Side-chain changes in a nanobody designed against an Enterococcus DUF5082 protein

The target is a DUF5082 domain-containing protein from Enterococcus.

Target sequence: MSPEEQKKKQRQATEEYEQDKRALQQTQKKMEEEVEHFKKDTEKLMDKVLYLTKNDSWDKRSFYRQMEESQATIQSETRRFTQKIEETQNELRRTYQRNIEKIDQTEGTT

Starting nanobody, numbered sequentially along the chain: EVQLVESGGGVVQPGGSLRLSCVASRIDFRRSVMAWYRQTPGNQRDWLATITMFGNTNYADSVKGRFTVSRDNAKNTVYLQMNSLRPEDTALYYCRDLLDNYWGQGTLVTVSS

Folding the sequences together gives this model.
Amino acid sequence: MSPEEQKKKQRQATEEYEQDKRALQQTQKKMEEEVEHFKKDTEKLMDKVLYLTKNDSWDKRSFYRQMEESQATIQSETRRFTQKIEETQNELRRTYQRNIEKIDQTEGTT
Amino acid sequence: EVQLVESGGGVVQPGGSLRLSCVASRIDFRRSVMAWYRQTPGNQRDWLATITMFGNTNYADSVKGRFTVSRDNAKNTVYLQMNSLRPEDTALYYCRDLLDNYWGQGTLVTVSS
């Protein structure tokens, strides 16, 4: 492989890695934003229900429990997805490093 | 089991267009990051485009402006619209689920006069 071909392959590998890394970072950022938006909307809903029913006699425990369970589920699923993104980023980095090493090792063989 | 099935490949003249489809089954497609690659004989697969679950897209310089990736979550399908095709675009085209590292079997595109 000529020096020019080696340099081109290195640029292509770097381009793929940087764009996939950016895609995962954008996904994680937007997921975090959507979870925060959901938390705020849930809080607004809770406040609205409490205000609209302030003169009513009712047991609010089941309502609070369901809201807490919903939020806990979202947080757990978000943590699991974030871990998957981080693991994928680590695998992409390792694959990139192996690809660059292989390209360096094929220097001058054809 | 997970399956990614590409289709839409064929023979087209230079300057022509093709639209590839990749239908995914048994994955959480709504939360996937999907990508397109191509491979010529004797070479490694070349990355072309990536589309995130939120619709953000990234393209390799070699296809930017000519290829467009899109997704339809209702059909569990990712598309690659290829315009202004050139003979050097002749390859086996693959889709990939980046997060779970699944690959399809590929669809052949031949660009020849």

All structures and binding effects described here are predictions from computer-generated interfaces, not measurements.

The first variant combines T52Y and F54L in CDR2 with L99F in CDR3. In the starting design, Thr52 rests against target Ala23, Phe54 against target Lys30, Met31 and Glu34, and Leu99 against target Phe81 and Thr88. The variant is predicted to bind much more weakly. It has no reliable pose, so its contacts are unknown. The added rings may crowd the target's helices, or the smaller Leu54 may cover too little surface.

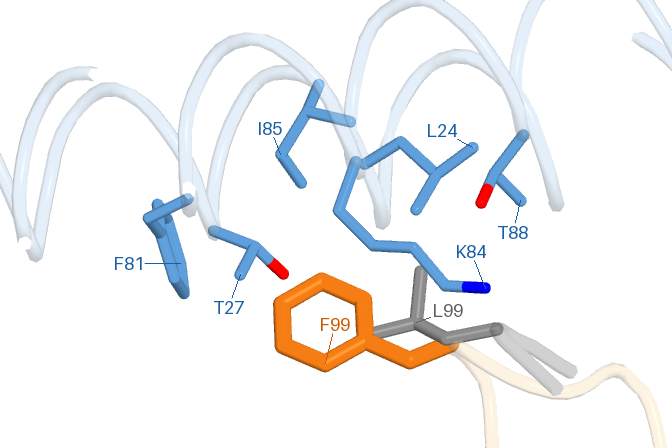
L99F near target Phe81, Ile85 and Thr88, with the old side chain in gray, the new one in orange and target residues in blue. Throughout, dashed lines are the polar contacts of just the one model drawn; only those that persist from model to model count as bonds in the text.

T52P, F54I and L99M alter the same positions and put the same contacts at stake. This variant is expected to be a weaker binder than the starting design, and its placement is also uncertain. Proline could distort CDR2, and isoleucine lacks the flat face of phenylalanine, but neither effect can be separated from that of the more flexible Met99.

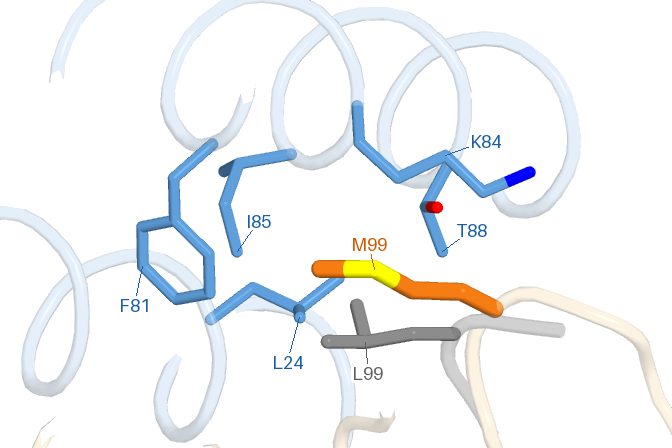
L99M near target Leu24, Phe81, Ile85 and Thr88.

R31Y, in CDR1, replaces an arginine that forms a salt bridge with target Glu77. Predicted binding is far weaker, with no dependable pose. The loss belongs to this change alone, and it suggests that a rigid, neutral ring is a poor substitute for a long, flexible, positive side chain at this site.

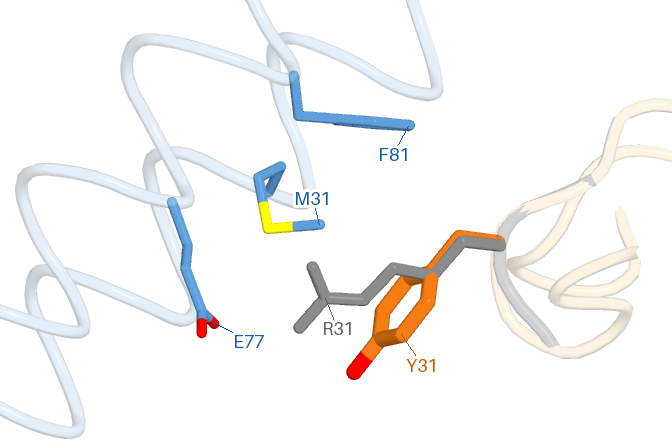
R31Y overlaid on the starting design, with target Met31, Glu77 and Phe81.

The next variant pairs V33I in CDR1 with N56D in CDR2. Val33 only grazes target Leu24 and Thr27, and Asn56 makes marginal contact with target Gln26. The pair is predicted to bind more tightly and becomes the working design. Ile33 packs against target Thr27, and Asp56 forms a salt bridge with target Lys30. Elsewhere, binder Arg31 gains contact with target Phe81, and binder Leu98 with target Leu92. An extra carbon probably fills a small gap while the new carboxylate complements a nearby charge, although the share of each is unknown.

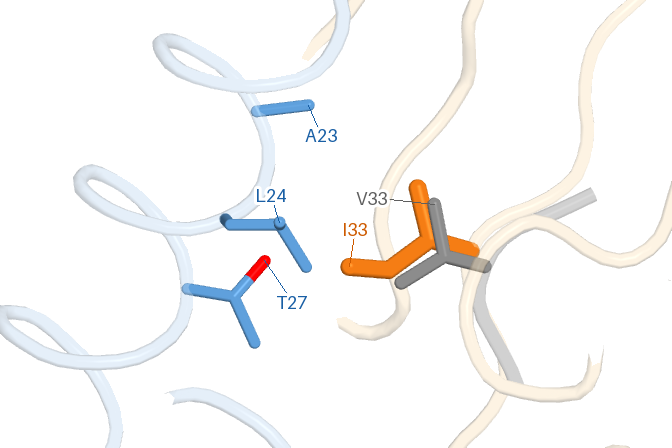
V33I beside target Ala23, Leu24 and Thr27.

F54L is then combined with N58L in CDR2 and D100E in CDR3. Phe54 covers target Lys30, Met31 and Glu34, Asn58 hydrogen-bonds to target Gln26, and Asp100 pairs with target Lys84. The result is expected to be a much weaker binder than the working design, and no convincing complex emerges. Leucine cannot make the side-chain hydrogen bond of Asn58, and glutamate keeps the charge of Asp100 but extends its reach. Either could add to any cost of losing the ring.

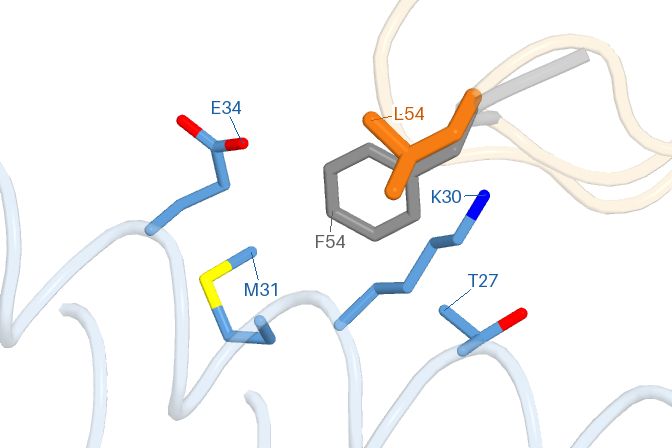
F54L overlaid on the working design, with target Thr27, Lys30, Met31 and Glu34.

Another variant carries I33L with the CDR3 changes R96I and L99S. Ile33 contacts target Thr27, and Arg96 forms a salt bridge with target Asp20. Leu99 lies against target Phe81 and Thr88 and makes a backbone hydrogen bond to the latter. This variant is predicted to bind far more weakly, without a trustworthy pose. A plausible reason is that it gives up both a charge pair and a hydrophobic contact, since serine is too small and polar to cover the surface that leucine does.

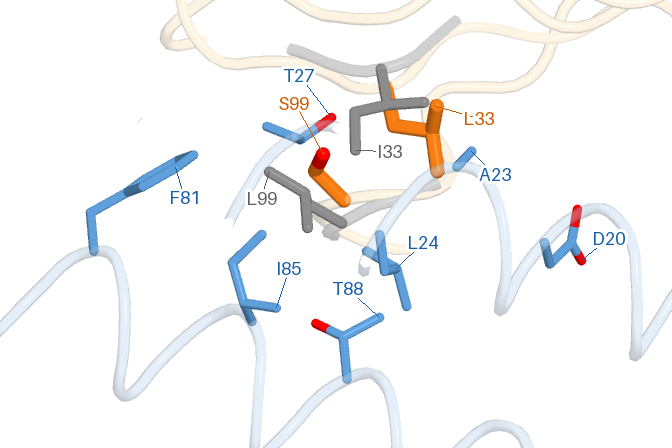
L99S and I33L overlaid on the working design, with target Asp20, Leu24, Thr27, Phe81 and Thr88.

R96E, L98F and D100Q all fall in CDR3. Arg96 and Asp100 make the salt bridges to target Asp20 and Lys84, and Leu98 sits against target Asp20, Leu24 and Leu92. A much weaker binder is expected, and the model cannot place it with confidence. Glu96 would put like charges face to face, Gln100 removes a complementary charge, and Phe98 may be too bulky for its site.

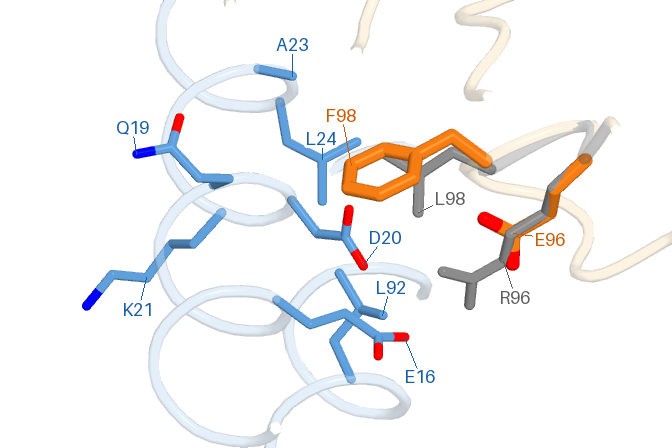
L98F and R96E overlaid on the working design, with target Glu16, Asp20, Leu24 and Leu92.

L98I alone changes the shape of the leucine that touches target Asp20, Leu24 and Leu92, without changing its size. The variant is predicted to bind more tightly and is carried forward as the working design. Ile98 itself retains only the contact with target Asp20, while binder Asn58 gains packing against target Arg22 and binder Leu99 against target Ile85. The residue's own contacts therefore do not explain the gain. Branching closer to the backbone may help CDR3 settle against the helices.

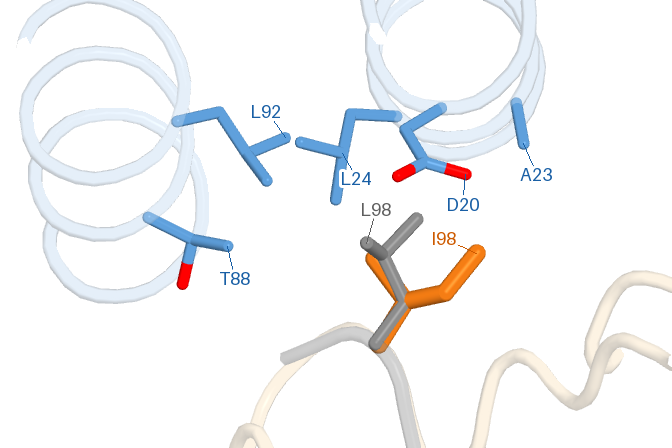
L98I among target Asp20, Ala23, Leu24, Thr88 and Leu92.

I33H, N58D and N101T place one change in each CDR. In the working design, Ile33 nestles against target Ala23, Leu24 and Thr27. Asn58 hydrogen-bonds to target Arg22 and Gln26, and Asn101 has no consistent partner. Binding is predicted to be much weaker, and the nanobody moves to a different part of the target. There His33 contacts target Met46, Asp47 and Leu50, Asp58 engages target Lys60 and Tyr64, and Thr101 meets target Gln71 and Gln75. The polar histidine may fit poorly at the original, largely nonpolar patch, and the new contacts apparently do not compensate for leaving that site.

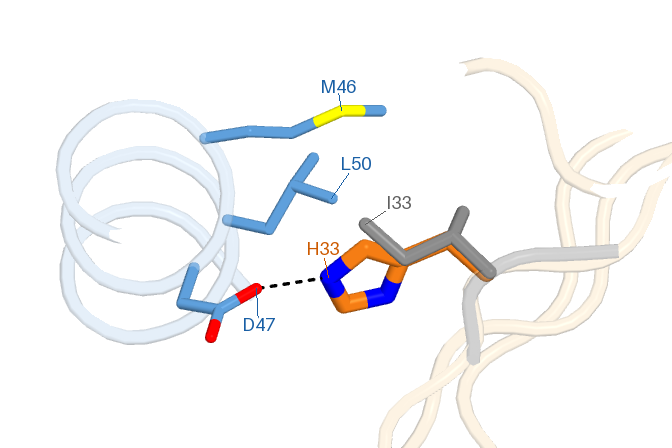
I33H with the working design overlaid, beside target Met46, Asp47 and Leu50.

A further variant consists of I33F, F54L and D56A. Ile33 occupies the patch at target Ala23, Leu24 and Thr27, Phe54 spans target Thr27, Lys30, Met31 and Glu34, and Asp56 pairs with target Lys30. It is expected to be a far weaker binder, and its pose is unresolved. Alanine cannot keep the salt bridge, and a ring at position 33 may overfill a space suited to isoleucine.

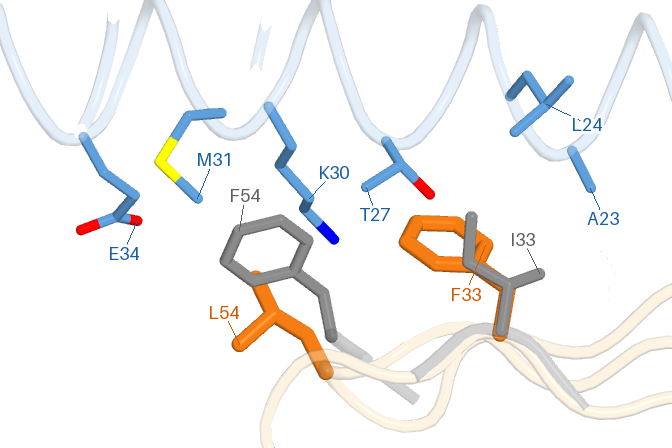
I33F and F54L overlaid on the working design, with target Ala23, Leu24, Thr27, Lys30, Met31 and Glu34.

M53I, in CDR2, is tested with R96Y. Met53 reaches target Thr27, Met31 and Phe81, while Arg96 supplies the salt bridge to target Asp20. The combination is predicted to bind much more weakly and yields no credible pose. Tyrosine removes the positive charge, and the shorter, branched isoleucine may be unable to span the two helical segments that methionine touches.

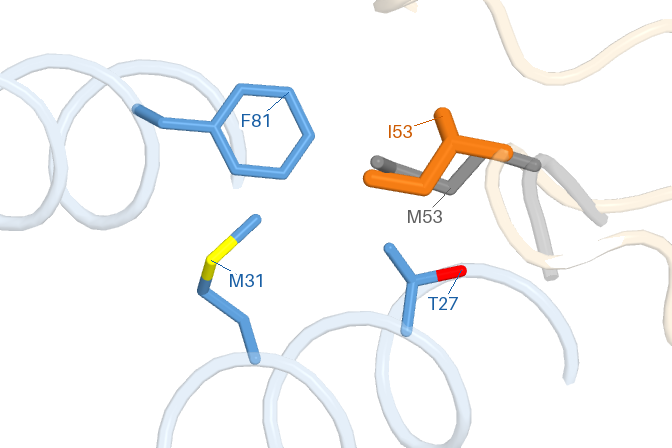
M53I near target Thr27, Met31 and Phe81.

I33L and I98P are made together with T50V in CDR2. Ile33 contacts target Ala23, Leu24 and Thr27, Ile98 contacts target Asp20, and Thr50 only brushes target Ala23. The expected result is a much weaker binder, in a shifted pose. Leu33 touches only target Leu24, and both Val50 and Pro98 lie against target Asp20. Binder Phe54, Asp56 and Leu99 find additional packing, but the framework loses the hydrogen bonds from its Tyr37 and Asp46 to target Asp20 and Gln12, respectively, and the salt bridge from its Arg45 to target Glu16. Reshaping these side chains seems to pull the framework away from its polar partners.

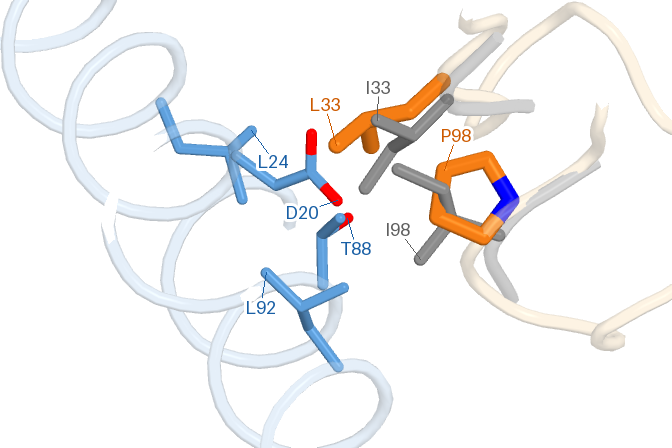
I33L and I98P with the working design overlaid, near target Asp20, Leu24, Thr88 and Leu92.

S32A removes the hydroxyl of a CDR1 serine that has no stable contact with the target. Predicted binding is essentially unchanged, and the working design keeps Ser32. Ala32 also stays clear of the target, which probably accounts for the tolerance. Binder Gln44 gains a backbone hydrogen bond to target Gln12, and binder Ile33 loses contact with target Ala23.

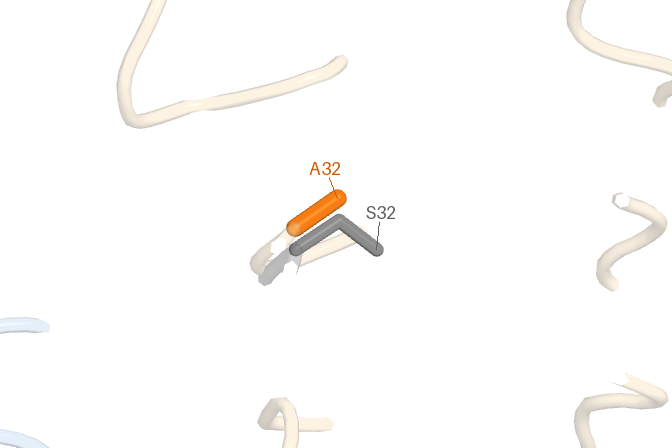
S32A, with no target residue close enough to be drawn.

R31L is paired with F54L. In the working design Arg31 lies against target Phe81, and Phe54 covers the target from Thr27 to Glu34. The variant is predicted to bind far more weakly, with no settled pose. Leucine shortens the reach at both positions, which may matter more than its hydrophobicity. F54L has accompanied a large predicted loss in each combination so far, but always with other changes, so its own cost remains uncertain.

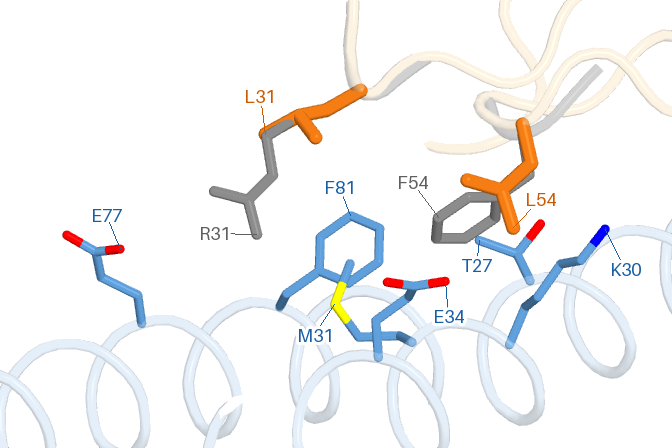
F54L and R31L overlaid on the working design, with target Lys30, Met31, Glu34, Glu77 and Phe81.

F54Y, N58R and R96K are introduced together. Phe54 contacts target Thr27, Lys30, Met31 and Glu34, Asn58 hydrogen-bonds to target Arg22 and Gln26, and Arg96 pairs with target Asp20. This variant is expected to be a stronger binder and becomes the working design. Tyr54 preserves the ring's contacts, and Lys96 preserves the salt bridge. Arg58 hydrogen-bonds to target Gln19, including its backbone, and packs against target Arg22 despite their like charges. In the framework, Tyr37 gains a hydrogen bond to the backbone of target Glu16, and Gln44 engages target Gln12 and Ile103. Some contacts lapse, including those of binder Arg45 with target Glu16 and binder Met53 with target Met31. Keeping the ring and the charge while extending the reach at position 58 may explain the gain, but no change is isolated.

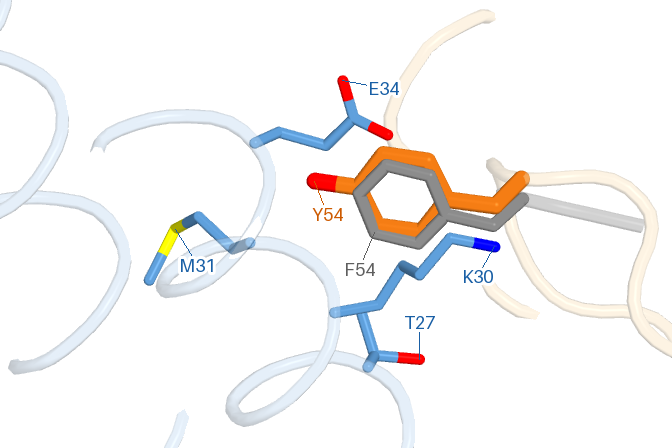
F54Y against target Thr27, Lys30, Met31 and Glu34.

T52Q is combined with K96N. Thr52 now makes only glancing contact with target Gln26 and Thr27, whereas Lys96 holds the salt bridge to target Asp20. Much weaker binding is predicted, and the pose is again unreliable. Loss of the positive charge is a likely cause, in line with the isoleucine, glutamate and tyrosine variants at position 96, although the longer Gln52 could also crowd the helix.

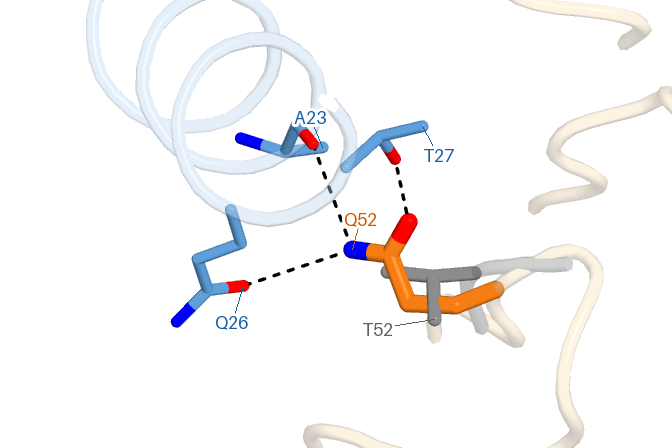
T52Q near target Ala23, Gln26 and Thr27.

The best design overall carries V33I, F54Y, N56D, N58R, R96K and L98I. It is predicted to bind much more tightly than the starting nanobody, and its interface is modelled with confidence.

Final sequence: EVQLVESGGGVVQPGGSLRLSCVASRIDFRRSIMAWYRQTPGNQRDWLATITMYGDTRYADSVKGRFTVSRDNAKNTVYLQMNSLRPEDTALYYCKDILDNYWGQGTLVTVSS

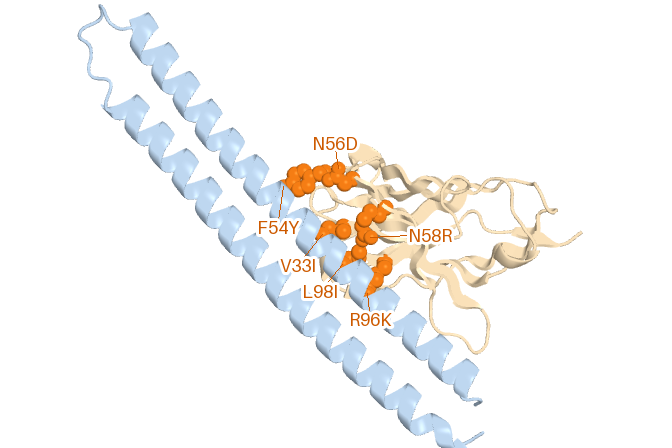
The final complex, with the target in pale blue, the binder in pale orange and side chains that differ from the start as orange spheres.

For this target, the predictions favor closely fitted nonpolar side chains flanked by complementary charges. On the binder, Ile33 and Ile98 cover the region around target Leu24, Met53 and Leu99 meet target Phe81, and an aromatic ring at position 54 lies along target Thr27 to Glu34. The favored charges are positive at binder position 96, opposite target Asp20, and negative at positions 56 and 100, opposite target Lys30 and Lys84. Long polar side chains suit the edges, with Arg31 against target Phe81 and Arg58 reaching target Gln19. The framework also contributes, through Tyr37, Gln44, Asp46, Trp47 and Trp103 along target Lys9 to Asp20.

The predictions argue most directly against tyrosine at binder position 31. On the less certain evidence of combined changes, they also disfavor removing the salt-bridging charges, losing the ring at position 54, placing rings at positions 33, 52, 98 or 99, and introducing proline at position 52 or 98.